Stepwise editing of an antibody Fv against a bacterial RidA family protein

The target is a bacterial RidA family protein with the sequence: MTRSILAALLLPLLIGCSFEERQRGEIEGTVVIPEMTSRKEIIQPEGVARLPVFSSAVRSGNLIFLSGAIGALPGVNPPQLVEGGVVPETHQTMENIIAVLDAAGATLLDLIKCTVFLADISDYAAVNEVYVQYFPSDPPARSAVAGSGLALGARVEIECIAAVP

The starting Fv, with its heavy chain (HC) and light chain (LC) each numbered sequentially, is: VH: QVQLQQSGPELVRPGVSVKISCKGSGHSFTDSSIHWVRQSHVKSLEWIGVIWVEEEKTNYNQRFKGKATMTVDKSSSTAYLELARLTSEDSAIYYCSRREVYSPDGKNYWGQGTTLTVSS VL: DIMLTQSPLSLPVSLGDQASISCRSSQGMPSPHREMFLEWYLQKPGQSPKLLIYKLSNRASGVPDRFSGSGSGTDFILKISRVEAEDLGVYYCFQLLQLPYTFGGGTKLEIK

The predicted pose of the binder on its target:
């Protein structure tokens, strides 16, 4: 008994974006509307726990926005930092960024901006000595800042943006 | 040109401490990390730790915590390794090595080594 | 800790021979970026170690092109295409991926 109502509601949606325009008699030719490109594509690497409060990365057009990464061990629940402090954490942070980039079909070469968050500014050289090895040429634009705590007591967090064709 | 000059050989008795120096020359010393490495007949090459000169931040191999203390004097471009409560097992050649912190090329330079002999 | 196991322990050669020295890590290096944290050193008698190869395969300044480094995963190799007398000594691999940084046990290249 309710099937007629559902069918009527769906027909305007299939025709719909020009319904008001057609009623006024203003459309004379064929309008070709290109298929909408995704403005928000979720990227989540396999084996990485997803928290409900964020995505690992989001693609919009040719830009990929990565969530800040810390030196969390992949596939470990509850989340656990790699042991040994800022140096191993920087290595693991870069590997976690690489894993997200791989899931997005990108590489470190596609990074255009990174922001480095330090729990302590005294770790600046230690982080840089590791970080720079991942960018043999043409590193992304970068900011580095310290003075606040990081999730799980991490010593470093790195947030990046990539650009792809 | 960067060179590292280490202090001379040490012959000491068990239980004392020794302080080895590593003096740098050339380019800005504060843009460096200084690594300490020892070489013995038994363990070959062992990494002791690193000090980042500008921040004076250290990281020690767990095996040398409480044994080794790394410091720097930025004004004299000199790094130091202090070894405490020496035993015969600490007899080795001790090297310093310098790396550039901001270079992707990973180049390094080594001191000539300091021989430490601990004998009763 | 990452352990580096070198083989052979001793490699007797004649001058002009090709030599190959193996370094195996206890933990995989599953990414090309992690493999870049491997170095090779030569220590001649009475001298400190000298860098031969950095970033897996790049020759340090002044190192002849008869030296080459390669490898992936857990298995890394230093090759010497034609051994010369100045090449004799002990070869070490070294990893600076994970603290504590570690050396291989060494491979002595010596005359038969």
């Amino acid at each position: 008994m309710t099937r007629s109502i559902l069918a009527a509601l769906l027909l305007p949606l299939l025709i719909g974006c020009s319904f008001e325009e057609r009623q006024r008699g203003e459309i004379e030719g064929t309008v070709v509307i290109p298929e909408m490109t995704s403005r928000k594509e979720i990227i989540q690497p396999e084996g990485v726990a997803r928290l409900p409060v964020f995505s690992s990365a989001v693609r919009s057009g040719n830009l990929i926005f990565l969530s800040g990464a810390i030196g969390a061990l992949p596939g470990v629940n509850p989340p656990q930092l790699v042991e040994g402090g800022v140096v191993p954490e920087t290595h693991q942070t870069m590997e976690n960024i690489i894993a997200v980039l791989d899931a997005a079909g990108a590489t470190l070469l596609d990074l255009i901006k990174c922001t480095v968050f330090l729990a302590d500014i005294s770790d600046y050289a230690a982080v840089n000595e590791v970080y720079v090895q991942y960018f043999p040429s043409d590193p992304p634009a970068r900011s580095a800042v310290a003075g606040s705590g990081l999730a799980l007591g991490a010593r470093v967090e790195i947030e990046c943006i990539a650009a792809v064709p | 040109q960067v060179q590292l000059q280490q202090s001379g050989p040490e012959l000491v008795r068990p239980g004392v401490s020794v302080k080895i120096s590593c003096k740098g020359s050339g380019h800005s010393f504060t843009d460096s990390s200084i690594h300490w490495v020892r070489q013995s007949h038994v363990k070959s090459l062992e990494w002791i730790g690193v000090i980042w000169v500008e921040e004076e931040k250290t990281n020690y191999n767990q095996r040398f915590k409480g044994k080794a203390t790394m410091t720097v004097d930025k004004s004299s471009s000199t790094a130091y390794l202090e070894l405490a409560r020496l035993t015969s097992e600490d007899s080795a050649i001790y090297y310093c090595s310098r790396r550039e912190v901001y270079s992707p090329d990973g180049k390094n330079y080594w001191g000539q080594g300091t021989t430490l002999t601990v004998s009763s | 800790d990452i352990m580096l196991t070198q083989s052979p322990l001793s490699l007797p050669v004649s001058l002009g021979d090709q030599a190959s020295i193996s370094c195996r890590s206890s933990q995989g290096m599953p990414s090309p970026h992690r493999e870049m944290f491997l170095e090779w050193y030569l220590q001649k008698p009475g001298q400190s170690p000298k860098l031969l190869i950095y970033k897996l395969s790049n020759r340090a300044s002044g190192v002849p092109d008869r030296f080459s480094g390669s490898g992936s995963g857990t298995d890394f190799i230093l090759k010497i295409s034609r051994v010369e007398a100045e090449d004799l000594g002990v070869y070490y691999c070294f990893q600076l991926l994970q603290l504590p940084y570690t050396f291989g046990g060494g491979t002595k290249l010596e005359i038969k």

All structures and binding effects described here are predicted by computation, and none is measured in the laboratory.

Step 1 is HC W52F. Of the starting design, which serves as the reference, and this variant, the better predicted binder is the reference. HC W52 lies against target V87, A125 and A126 and hydrogen bonds to target E129. Phenylalanine still meets the alanines and E129, but loses V87 and the hydrogen bond. LC K55 gains a bond to the backbone of target Q133, which apparently cannot make up for the reach and NH donor of the indole.

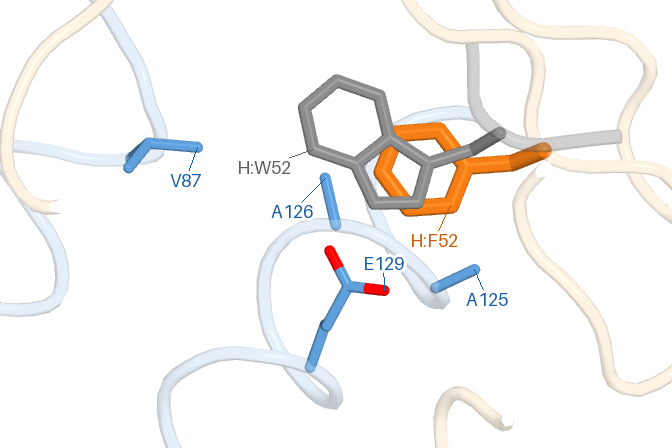
HC W52F beside target V87, A125, A126 and E129, with the old side chain in gray, the new one in orange and the target residues in blue. The close-ups each come from a single predicted structure, whose polar contacts are dashed; the text follows the consensus of the predictions, so the two can differ.

Step 2 is HC S33H/Y102F. As far as predicted binding goes, the pair is strongly detrimental. In the reference, HC S33 hydrogen bonds to target E129, and HC Y102 rests on target Y124 and N128. The variant cannot be placed reliably on the target, so no new contacts explain the loss, and neither edit can be singled out.

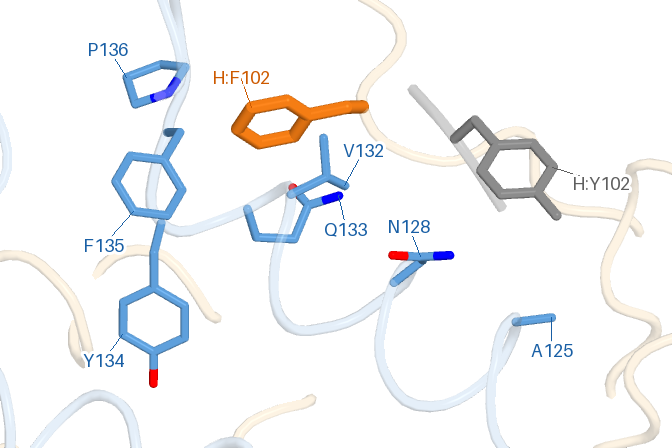
HC Y102F, overlaid on the reference pose, with target A125, N128 and V132 to P136.

Step 3 is HC S33R/LC Y101L, and its predicted affinity is severely compromised. The edits remove the serine hydroxyl that binds target E129 and a tyrosine that only grazes target V87. Arginine could in principle pair with E129, but no dependable binding mode emerges. Crowding at HC 33 is one possible cause, although the LC edit may contribute.

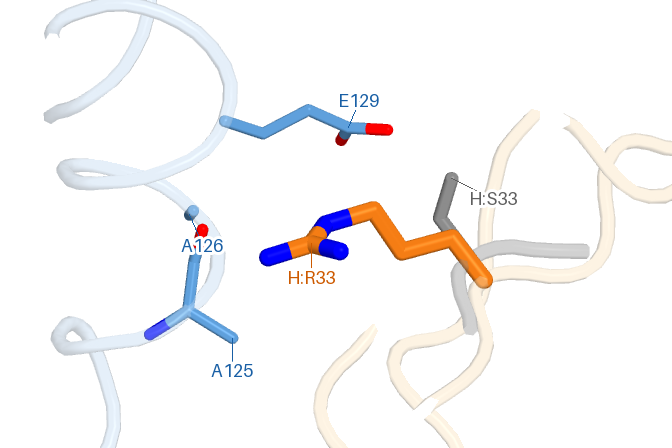
HC S33R, overlaid on the reference pose, with target A125, A126 and E129.

Step 4 is LC L99I, which leaves computed binding about as it is. The leucine contacts target V87 and P88, whereas isoleucine retains only V87. A similar aliphatic side chain thus seems sufficient here, but it brings no gain and is not kept.

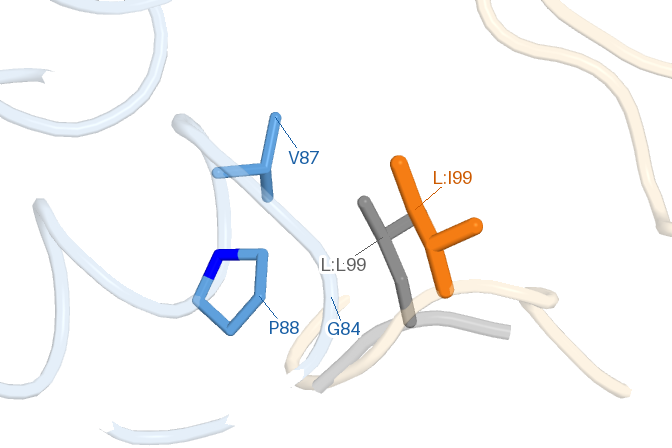
LC L99I with target G84, V87 and P88.

Step 5 is HC S33F/LC F37T. With these edits included, the binder is expected to underperform the reference. HC F33 gives up the hydrogen bond to target E129 and instead leans against that residue and target N128. LC F37 covers target H91, Q133 and Y134, but the smaller threonine hardly reaches H91. The Fv also sits differently on the target, so the loss may reflect added bulk at one site, missing aromatic surface at the other, or both.

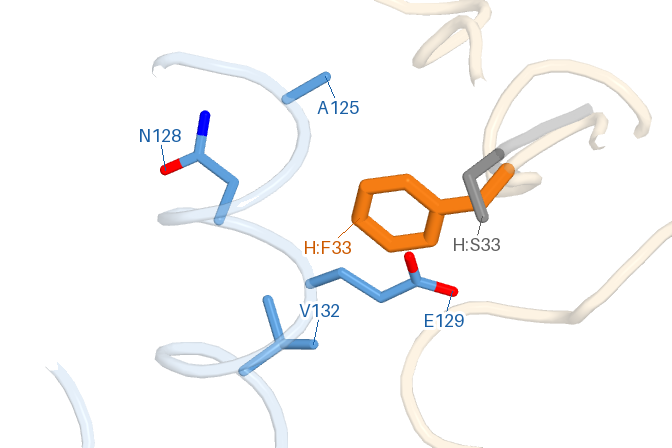
HC S33F with target A125, N128, E129 and V132, the reference binder overlaid on the new pose.

Step 6 is HC Y102D/LC L97E. Relative to the reference, modelled affinity is lowered. HC D102 leaves target Y124 and N128 and only brushes target V132. LC L97 rests on target H91 and hydrogen bonds to it through its own backbone, while glutamate loses these interactions and brings a negative charge near target E95. Repulsion there plausibly contributes. LC H33 also loses target Y134, and new contacts, including a salt bridge from LC R34 to target E95, do not compensate.

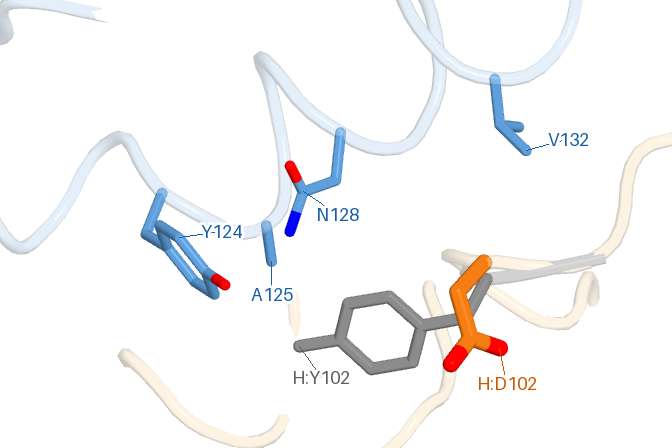
HC Y102D with target Y124, A125, N128 and V132.

Step 7 is HC K57S/P104I. Between this variant and the reference, neither is clearly the better predicted binder. Serine at HC 57 forfeits a salt bridge to target D123 but also removes a positive charge near target R155, and these effects may cancel. Isoleucine at HC 104 keeps the proline's contact with target V132 and loses that with target P136. The starting design remains the reference.

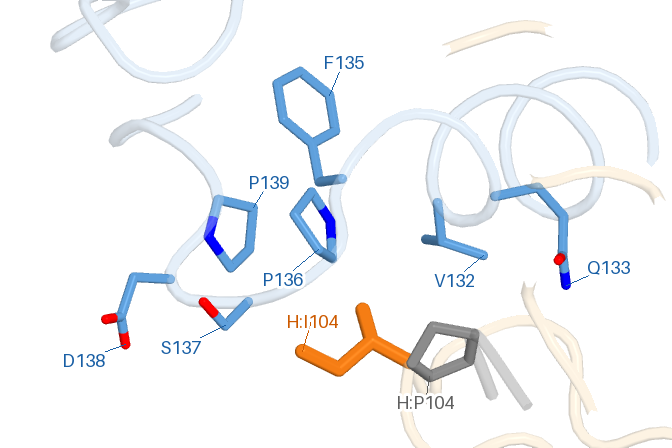
HC P104I with target V132, Q133 and F135 to P139.

Step 8 is HC S33N/G106H. For binding the target, this combination is predicted to be highly detrimental. It replaces the serine bonded to target E129 and a glycine with no stable target contact. The variant's placement is too uncertain for contacts to explain the result. Even asparagine may be too large at HC 33, but histidine could equally disturb the CDR-H3 loop.

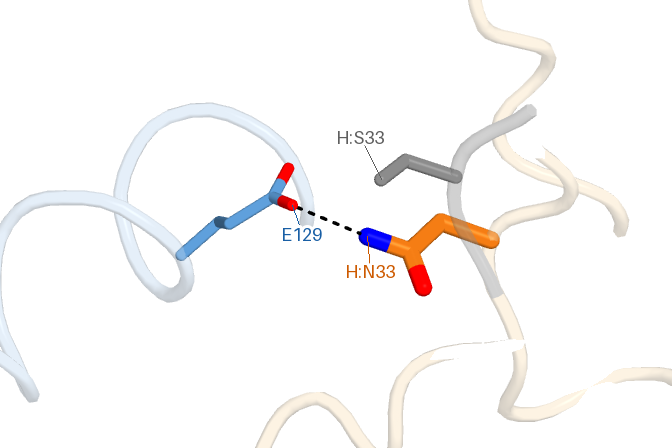
HC S33N with target E129.

Step 9 is HC E55Y/G106V, and its computed affinity is improved. HC E55 lies against target S122 and A125 and hydrogen bonds to the A125 backbone. Tyrosine instead spreads over target I121, S122 and Y124, a partly hydrophobic helical patch that should suit an aromatic ring. HC V106 only skims target Q133, and LC L99 loses contact with target P88. The tyrosine is the more obvious explanation, but valine could also help by restricting the loop, and the two are not separated. Both edits are carried forward in the new reference.

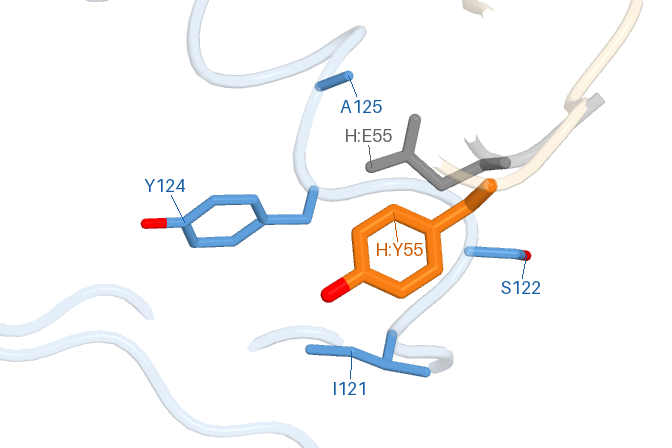
HC E55Y with target I121, S122, Y124 and A125.

Step 10 is HC V101N, and its predicted effect is to weaken binding. Valine fits against target A125 and E129, whereas asparagine makes only glancing contact with these and with target N128 and V132. The amide probably pays a cost for shedding water without finding a hydrogen bond partner on the target. Valine is retained.

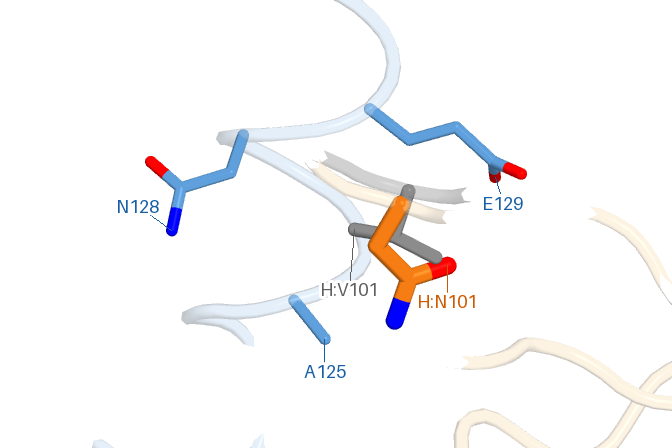
HC V101N with target A125, N128 and E129.

Step 11 is HC Y102F alone. With this edit, the binder is expected to outbind the reference. The tyrosine rests on target Y124 and N128, yet phenylalanine merely grazes target V132, so its own contacts do not explain the gain. Elsewhere, HC R99 forms a salt bridge with target E129, HC P104 reaches target P139, and LC K55 bonds to the backbone of target F135. Meanwhile, HC V101 loses target A125, and the HC S103 backbone loses its bond to target Q133. Removing the hydroxyl may let CDR-H3 settle more favorably. The result also points to HC S33H as the likelier liability in step 2, although the background differs. This variant becomes the reference.

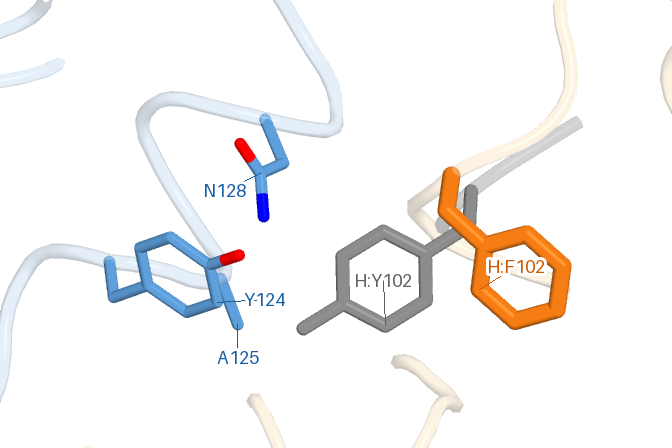
HC Y102F with target Y124, A125 and N128.

Step 12 is HC P104R. Compared with the new reference, predicted affinity is lowered. Proline contacts target V132 and P139. Arginine keeps V132, reaches target F135 and S137, bonds to the S137 backbone and forms a salt bridge with target D138. However, the bridge from HC R99 to target E129 and the bond from LC K55 to target F135 disappear, while hydrogen bonds to target Q133 form. The richer local contacts seem not to repay this rearrangement, and proline stays.

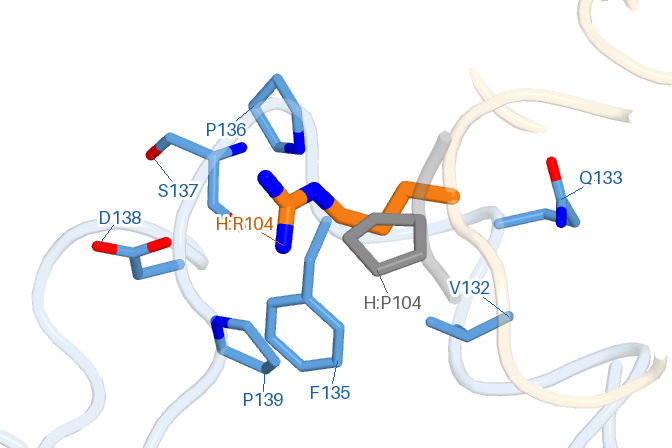
HC P104R with target V132, Q133 and F135 to P139.

Step 13 is HC S33K. Of the reference and this variant, the reference is by far the better predicted binder. Lysine replaces the serine that bonds to target E129 and, despite its complementary charge, yields no reliable bound structure. This edit isolates HC 33, and it agrees with the losses seen when histidine, arginine, phenylalanine or asparagine accompanies another edit. All are larger than serine, which suggests that space here is tight.

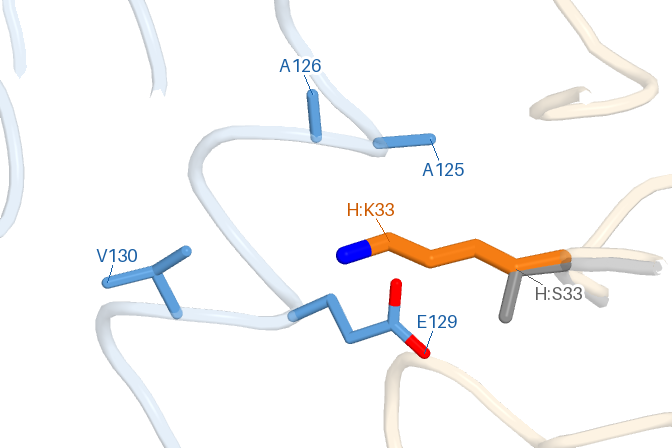
HC S33K, overlaid on the reference pose, with target A125, A126, E129 and V130.

Step 14 is HC W52R/LC L99E. In terms of modelled binding, the pair is detrimental. HC R52 stays against target A125 and A126 and replaces the tryptophan's hydrogen bond to target E129 with a salt bridge, but HC R99 loses its own bridge to that residue. Target V87 loses the tryptophan and is scarcely contacted by LC E99. Uncovering this hydrophobic residue while merely exchanging one salt bridge for another may account for the decline.

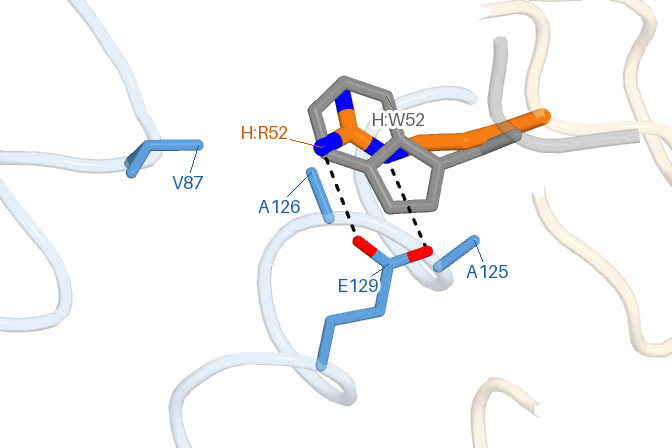
HC W52R with target V87, A125, A126 and E129.

Step 15 is LC H33I/L97N, and its predicted affinity is heavily compromised. LC H33 sits against target I98 and Y134, whereas isoleucine meets target E95 instead. LC N97 keeps only a faint contact with target H91 and loses the backbone hydrogen bond. The bridge from HC R99 to target E129 and a bond from LC R34 to target Q92 also go. Loosening two LC loops together may explain the size of the loss, though the share of each is unknown.

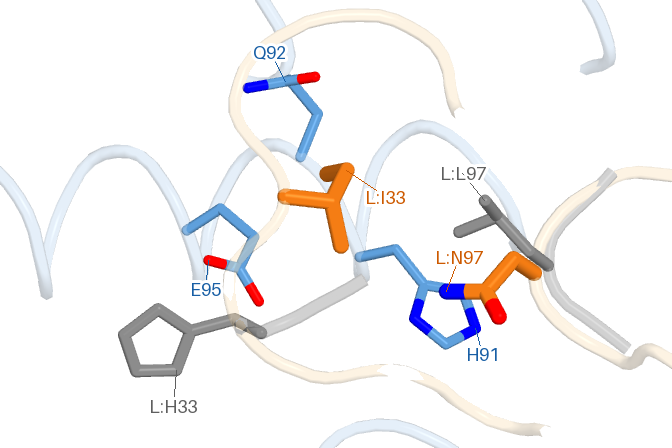
LC H33I/L97N with target H91, Q92 and E95, the reference binder overlaid on the new pose.

Step 16 is LC L97Q, which weakens computed binding. Glutamine still lies against target H91, but the backbone hydrogen bond is lost, as it is with glutamate and asparagine. LC H33 also parts from target Y134, and HC R99 from target E129. Leucine may therefore hold the CDR-L3 backbone in position in a way these polar side chains do not. The edit is not kept.

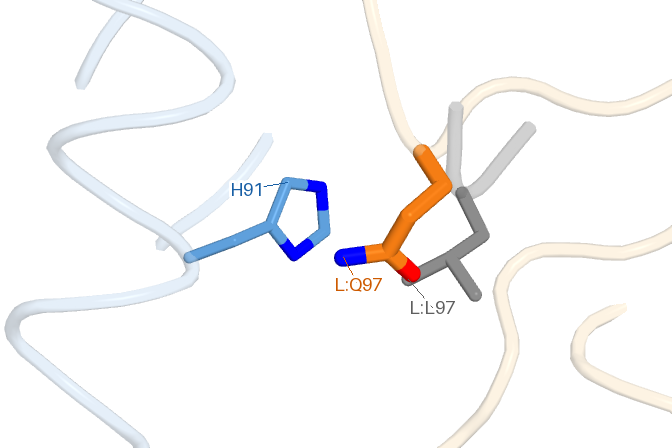
LC L97Q with target H91.

The best design overall carries HC E55Y/Y102F/G106V. It has a confidently modelled interface and is predicted to bind far better than the starting design.

Its sequence is: VH: QVQLQQSGPELVRPGVSVKISCKGSGHSFTDSSIHWVRQSHVKSLEWIGVIWVEYEKTNYNQRFKGKATMTVDKSSSTAYLELARLTSEDSAIYYCSRREVFSPDVKNYWGQGTTLTVSS VL: DIMLTQSPLSLPVSLGDQASISCRSSQGMPSPHREMFLEWYLQKPGQSPKLLIYKLSNRASGVPDRFSGSGSGTDFILKISRVEAEDLGVYYCFQLLQLPYTFGGGTKLEIK

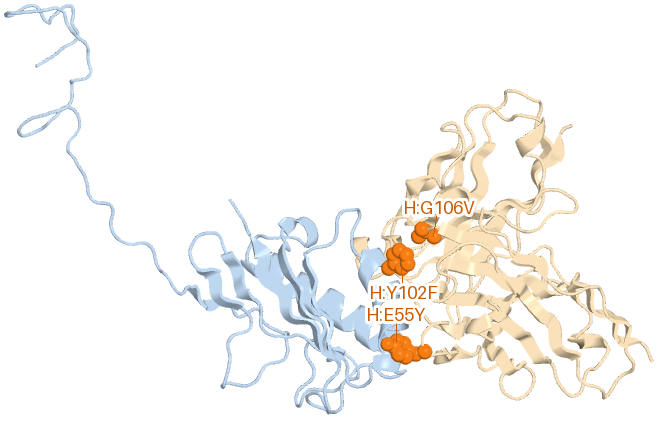
The whole final complex, with the target in pale blue, the binder in pale orange and the side chains that differ from the start as orange spheres.

The predictions favor a binder organized around target E129, with a small hydroxyl side chain at HC 33, tryptophan at HC 52, valine at HC 101 and a salt bridge from HC R99. They favor phenylalanine over tyrosine at HC 102, apparently for its effect on neighboring contacts. They also favor tyrosine at HC 55, over target I121 and Y124, together with valine at HC 106, although these are assessed only as a pair. On the LC, they favor leucine at 97 against target H91 and accept leucine or isoleucine at 99 against target V87. Paired edits suggest keeping the rings of LC H33 and F37 against target Y134, while HC K57S/P104I is tolerated without benefit.

The predictions disfavor larger side chains at HC 33, removal of the HC 52 indole, and polar replacements at HC 101 or LC 97. They also give no support to adding positive charges simply because acidic target residues are near, since the variants whose introduced arginine forms a salt bridge lose the existing one from HC R99 and are expected to bind less well.